# A minibinder for a Roadblock/LC7 domain

The target is a Roadblock/LC7 domain-containing protein from an unclassified Methylomonas.

Target sequence: MPWFQAQMAELQRLAEEYALSQQQTASNIVNVSEKMRLKRAEFIDAVQVLVDKIGKIKGISACAAYHDGLILAQSAHSAAIDAFGATLQESARAAQQGAALLGLGELEQIVIVGAKNKVAMLSIGPLMLCISSPKQINLALALNRRPH

Starting binder: SLSSLLKSPSSALALFIAALALSVFGEEFGLKDKDDDDDDIDVDVVFPNDNTIKITLTNGNGDEVTVYITFNIPKDKRKDIKKNTKEFIKEAAS

Backbone model:
């Protein structure tokens, strides 16, 4: 299994574990609150590690991860992806709402190709991962390479 | 008319994604300097495969922005969903 697909699967697992810890708050609030905090920290740390690794791959310009319209992690020198990240998140929500009306299922990814650059947005559980590159870069091939 | 197209869910999806594309790549596309709304952007929507919508925005100069949207559609439902979506877009465009 390519390393990127393995990382996405692990993040999905951690996101599900965090969501489960939130659902268990009613029975023992002190112990559940600590477990929830630890699961949240583990999830955020894993997101930052993935984003840093992607940002170092040859051919990738920037990478950022968003949750609920807020940035959780970003690669170095990703200021431009910051500036449109909230707009990208809102457009993804609108696309999912339209898709629900048409019965298209869950949104998995959006790729926008301009004249010189492209941006891929990938849904990973509650997370939106944004990756930018020059137009000519094959993102699927680039992401299958191990980071340096 | 444009206002009836804007009320269609398929057209609403296309226009939301088009607005995103323009906000991110508008300078490359050259549209922010245009003063005349009569020379509007052409929007093309196709399904290149069972789980992907391809939206192409083209201005009067031939500049293009392309958006690909991929969904996780169960295999046993893909044919029906694609047919229903095609019919809906066709109805909205007529």

The structures and binding outcomes described here are computed predictions, not measurements.

## The first helix and the pairing strand

Trial 1 changes the binder's L to M at position 20, in the first helix, and Y to Q at position 68, in the third strand. The predicted effect is negative, and the starting design remains the incumbent. M20 adds target I110 to the leucine's partners, S91 and I112. Q68 keeps its backbone hydrogen bonding with target V111 but loses the tyrosine's contact with V113, a possible cause of the decline.

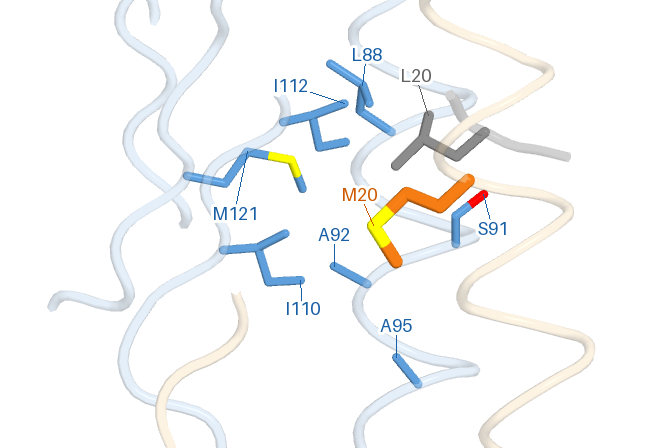
L to M at position 20 near target S91, I110 and I112, with the old side chain gray, the new one orange and target residues blue. Dashes in these pictures mark polar contacts in a single prediction; the text goes by what most predictions agree on, which may be fewer bonds.

Trial 2 changes A to T at position 21. Predicted binding is essentially unchanged, and the incumbent stays. Neither side chain engages the target steadily from this helical position.

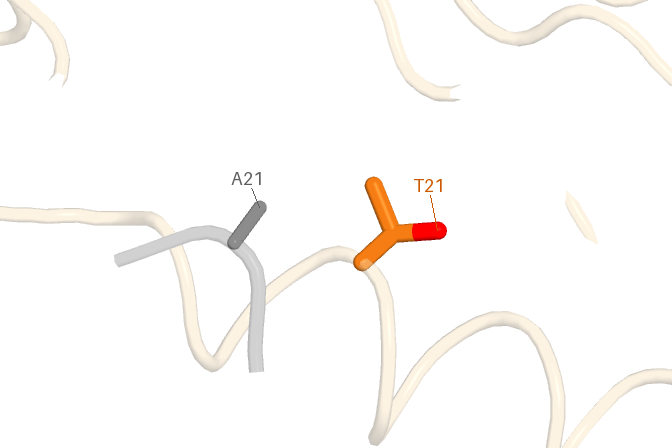
A to T at position 21, with no target residue close enough to draw.

Trial 3 makes two strand replacements, T to Y at position 66 and I to L at position 69. The predicted effect is neutral, so neither is kept. Y66 lies against target V113 while preserving their backbone pairing, and L69 meets target L107 and I110 more fully. These added contacts bring no evident benefit.

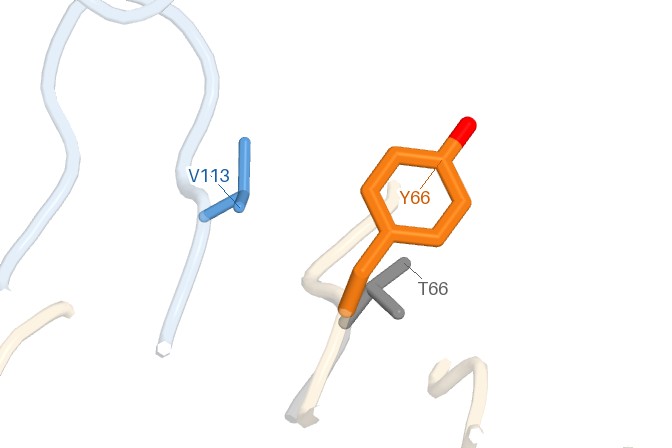
T to Y at position 66 beside target V113.

## The helices and neighboring loops

Trial 4 changes I to M at position 17, A to R at position 21 and E to D at position 28. The modelled interface is about as good as before, and the incumbent stands. In a shifted pose, M17 remains disengaged and R21 forms a salt bridge with target E90. The shorter loop residue D28 loses hydrogen bonding to the backbone of target A115, perhaps cancelling that gain.

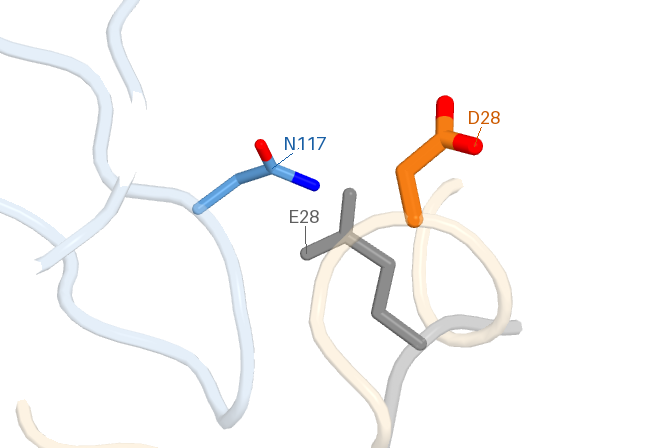
E to D at position 28 near target N117.

Trial 5 changes I to Y at position 81, in the second helix. It is expected neither to help nor to hurt, and is dropped. The ring retains the isoleucine's contact with target L104, though not with G103.

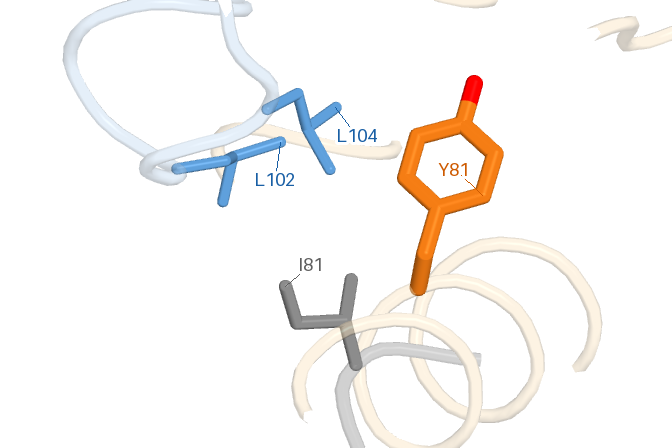
I to Y at position 81 near target L102 and L104.

Trial 6 changes A to D at position 19 and F to W at position 71. The pair is predicted to strengthen binding and gives a new incumbent. Where alanine made no lasting contact, D19 hydrogen bonds to target S91. In the loop after the strand, W71 keeps target A99 and L107, trades L104 for G105 and E106, and hydrogen bonds to the G105 backbone. Tryptophan offers a ring NH that phenylalanine lacks, but either replacement could account for the gain.

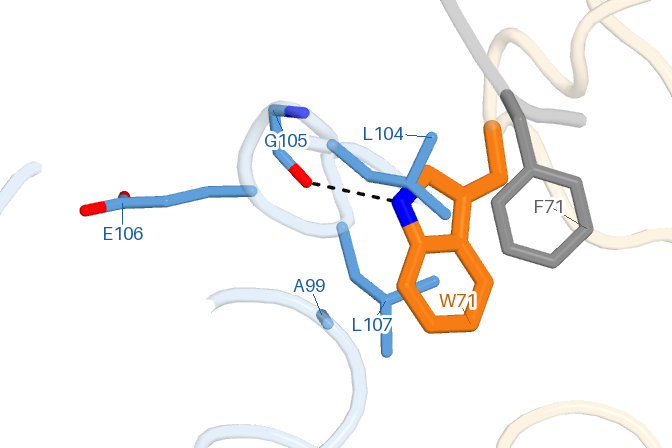
F to W at position 71 among target A99, G105, E106 and L107.

Trial 7 changes P to Y at position 74, in the same loop. The modelled interface deteriorates, so proline stays. It rests against target L104, whereas tyrosine finds no stable partner and the binder shifts. Proline's rigidity may help hold this loop in place.

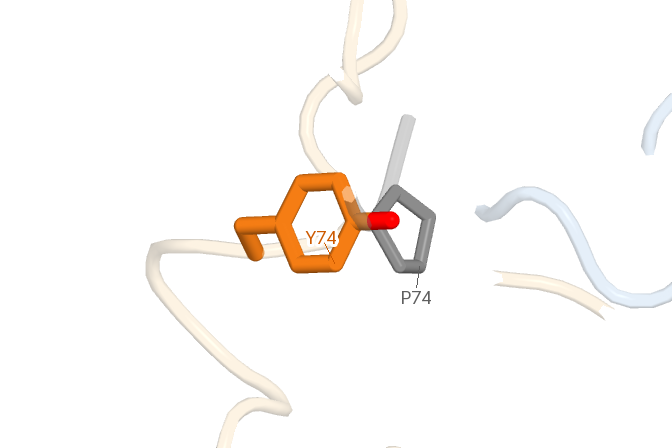
P to Y at position 74, with no target residue near enough to show.

Trial 8 changes F to K at position 16, in the first helix. This is predicted to weaken binding and is discarded. Phenylalanine touches target S91, A92, A95 and L107, while lysine, in an altered pose, reaches only A94. A charge probably suits this largely nonpolar patch poorly.

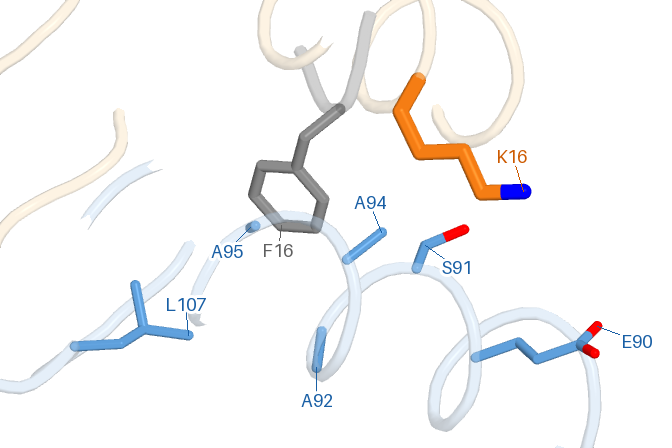
F to K at position 16 near target S91, A94, A95 and L107.

## The strand and the surfaces beside it

Trial 9 changes V to L at position 65, W to M at position 71 and P to L at position 74. Together they are expected to hurt, and the incumbent holds. The pose moves and L65 gains target I112, but M71 loses target A99 and the hydrogen bond to G105. L74, like the earlier tyrosine, leaves target L104. The loop losses plausibly outweigh the strand's gain.

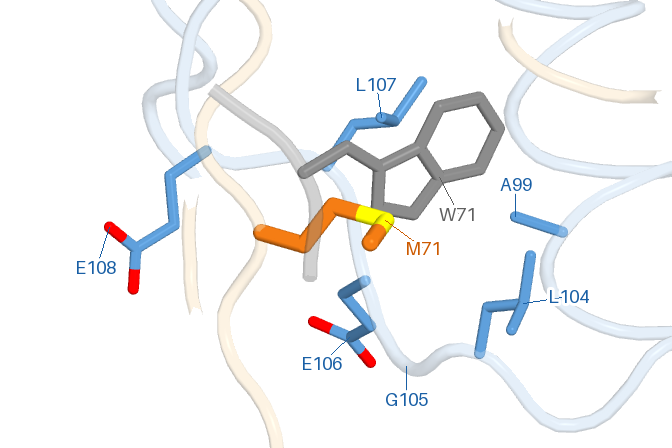
W to M at position 71 near target A99, L104, G105 and L107.

Trial 10 changes P to L at position 9 and V to D at position 67. The predicted effect is strongly negative, and both are rejected. In the incumbent, P9 meets target L102 and V67 meets target I112. The variant cannot be placed reliably, so its contacts are unknown. A carboxylate facing the hydrophobic I112 is a reasonable but unproven suspect.

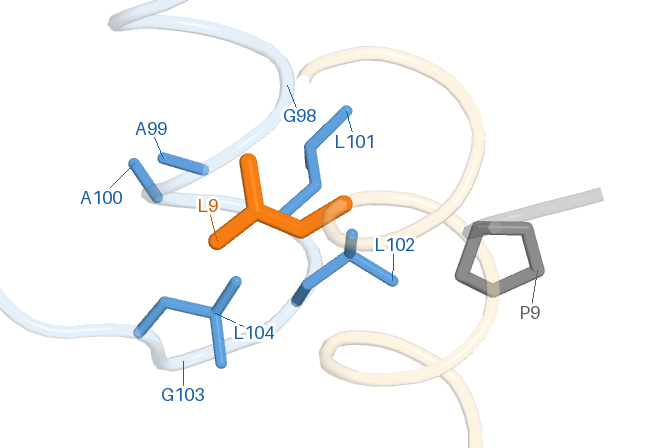
P to L at position 9, overlaid on the earlier pose near target L101 and L102.

Trial 11 changes L to F at position 13 and F to Y at position 16. Predicted binding holds level, and neither is adopted. Binder position 13 moves from target L104 to L102, and Y16 touches only target A94. Lysine did the same and fared worse, so that contact pattern alone does not decide the outcome.

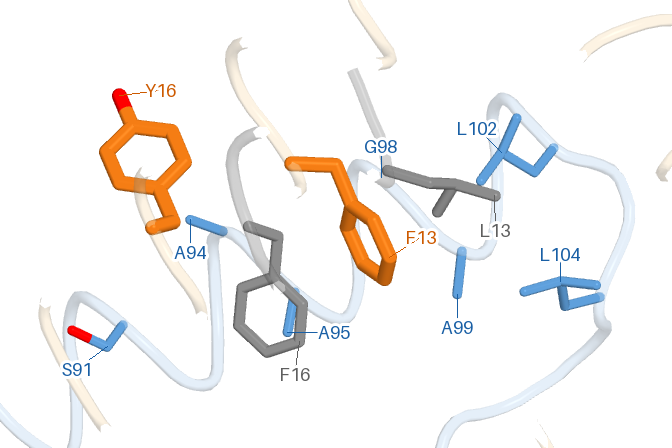
L to F at position 13 and F to Y at position 16 near target A94, L102 and L104.

Trial 12 changes P to H at position 9 and F to L at position 29. There is little predicted difference, and the incumbent remains. H9 reaches target L101 as well as L102. In the loop, L29 loses the phenylalanine's hold on target I112, G114, A115 and V119, but binder F25 and E28 take over some of these contacts and may compensate.

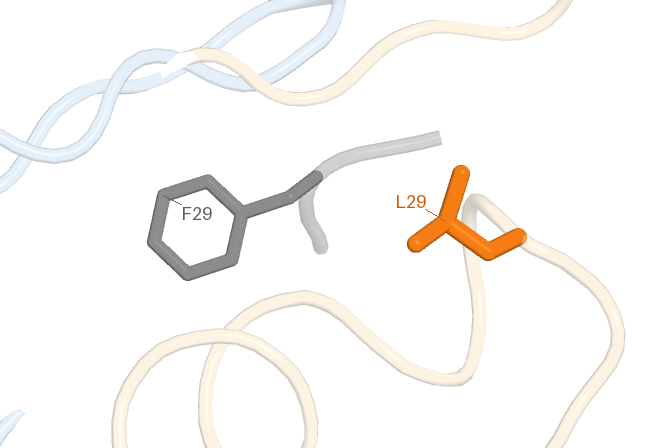
F to L at position 29, with no target residue within drawing range.

Trial 13 changes I to S at position 69 and N to Y at position 72. The modelled interface deteriorates, and both are set aside. These positions only graze the target before and after, so their own contacts do not explain the result. Farther away, binder F29 loses target I112, G114 and A115.

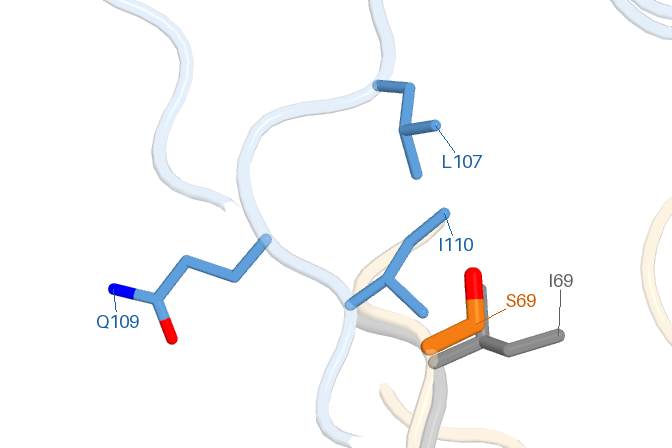
I to S at position 69 near target L107, Q109 and I110.

## The face of the first helix

Trial 14 changes L to I at position 20. The predicted effect is positive, and this design becomes the incumbent. Here leucine contacts only target I110, whereas isoleucine spans S91 on the target's helix and I110 on its strand. The two are isomers, so shape is the likely advantage. Methionine also reached both residues, but in another background and with a second replacement.

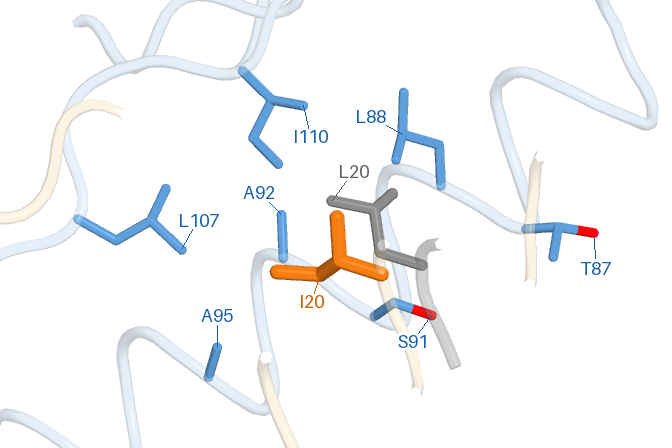
L to I at position 20 near target S91, A92 and I110.

Trial 15 changes S to I at position 10, F to G at position 16 and S to K at position 23. The modelled interface improves, and all three are carried forward. I10 gains a nonpolar contact with target L102. K23 extends along target F84 and T87, which serine only brushed, and hydrogen bonds to S91. G16 largely gives up the ring's contacts with target A94, A95 and G98, while binder L13 settles against target A99 and L102. Removing bulk may let the helix seat differently, though the contributions cannot be separated.

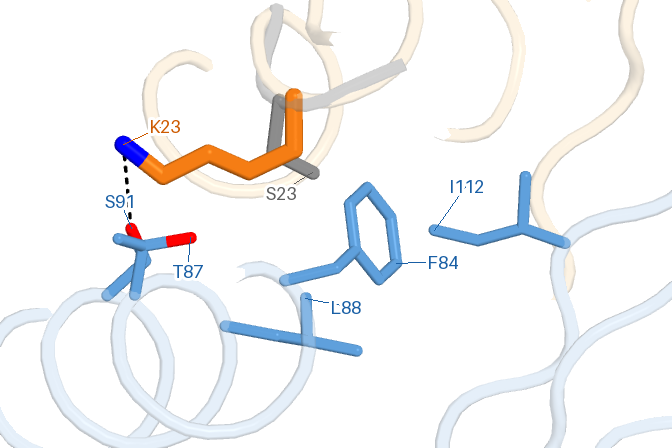
S to K at position 23 beside target F84, T87 and S91.

## The loops and the strand's edge

Trial 16 changes F to Y at position 29. It is predicted to weaken binding sharply, so the incumbent stays. Phenylalanine now nestles among target F84, I112, G114, N117, K118 and V119, whereas tyrosine merely skims A115. The site may lack room or a partner for the hydroxyl. Leucine's milder result came in an earlier design, where F29 was less extensively engaged.

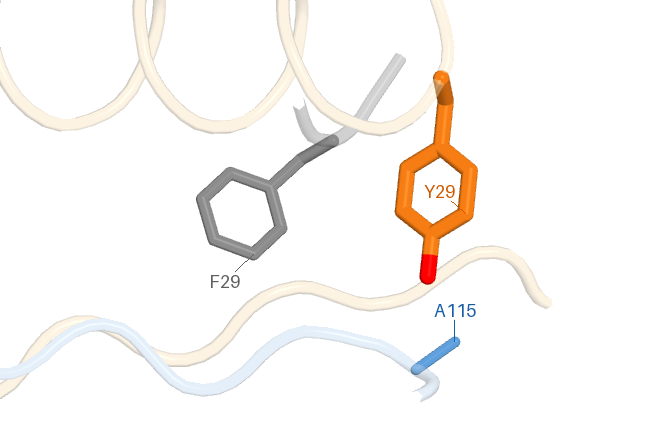
F to Y at position 29 near target A115.

Trial 17 changes V to I at position 67, T to V at position 70 and I to T at position 73. The set is expected to hurt greatly and is not kept. I67 still meets target I112, and position 73 remains marginal. V70 preserves backbone pairing with target E108 and Q109 but no longer nestles against E108. These small local changes hardly explain the result, although the pose shifts, drawing binder L13 off target A99 and L102.

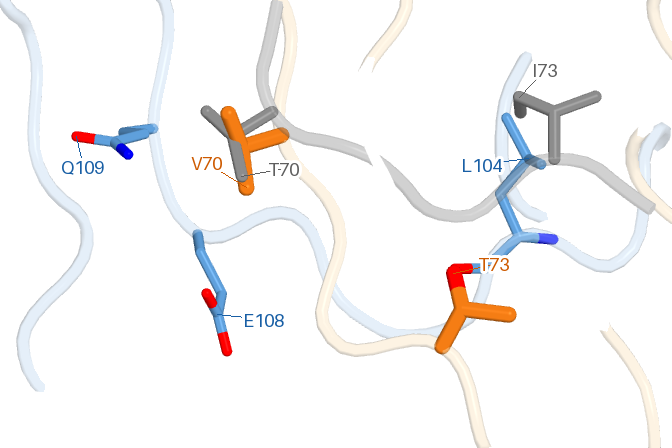
T to V at position 70 and I to T at position 73 near target L104, E108 and Q109.

## The whole interface

The best design comes from trial 15. It is confidently modelled and predicted to bind far better than the start.

Final binder: SLSSLLKSPISALALGIADIALKVFGEEFGLKDKDDDDDDIDVDVVFPNDNTIKITLTNGNGDEVTVYITWNIPKDKRKDIKKNTKEFIKEAAS

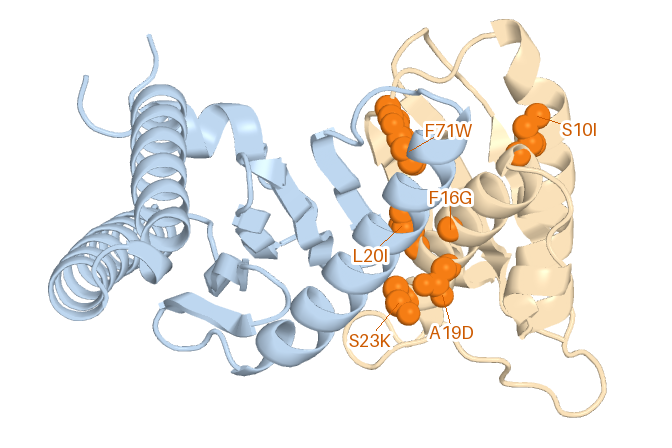
The final complex, with the target pale blue, the binder pale orange and side chains that differ from the start as orange spheres.

The predictions favor a binder strand whose positions 66, 68 and 70 pair through the backbone with target V113, V111, Q109 and E108, with a compact nonpolar V67 against target I112. Along the binder's first helix, they favor nonpolar P9, I10 and L13 around target L102, a branched I20 reaching target I110, and polar D19 and K23 hydrogen bonding to target S91. In the binder's loops, they favor phenylalanine at 29 between target F84 and V119, tryptophan at 71 for both nonpolar contact and hydrogen bonding, and proline at 74 against target L104. Several of these preferences rest on combined replacements.

The predictions disfavor tyrosine at 29 or 74 and lysine at 16. Less certainly, they disfavor charge at 67, polar replacements at 69 and 73, and valine at 70. Extra bulk at 66 or 81 brings no predicted advantage.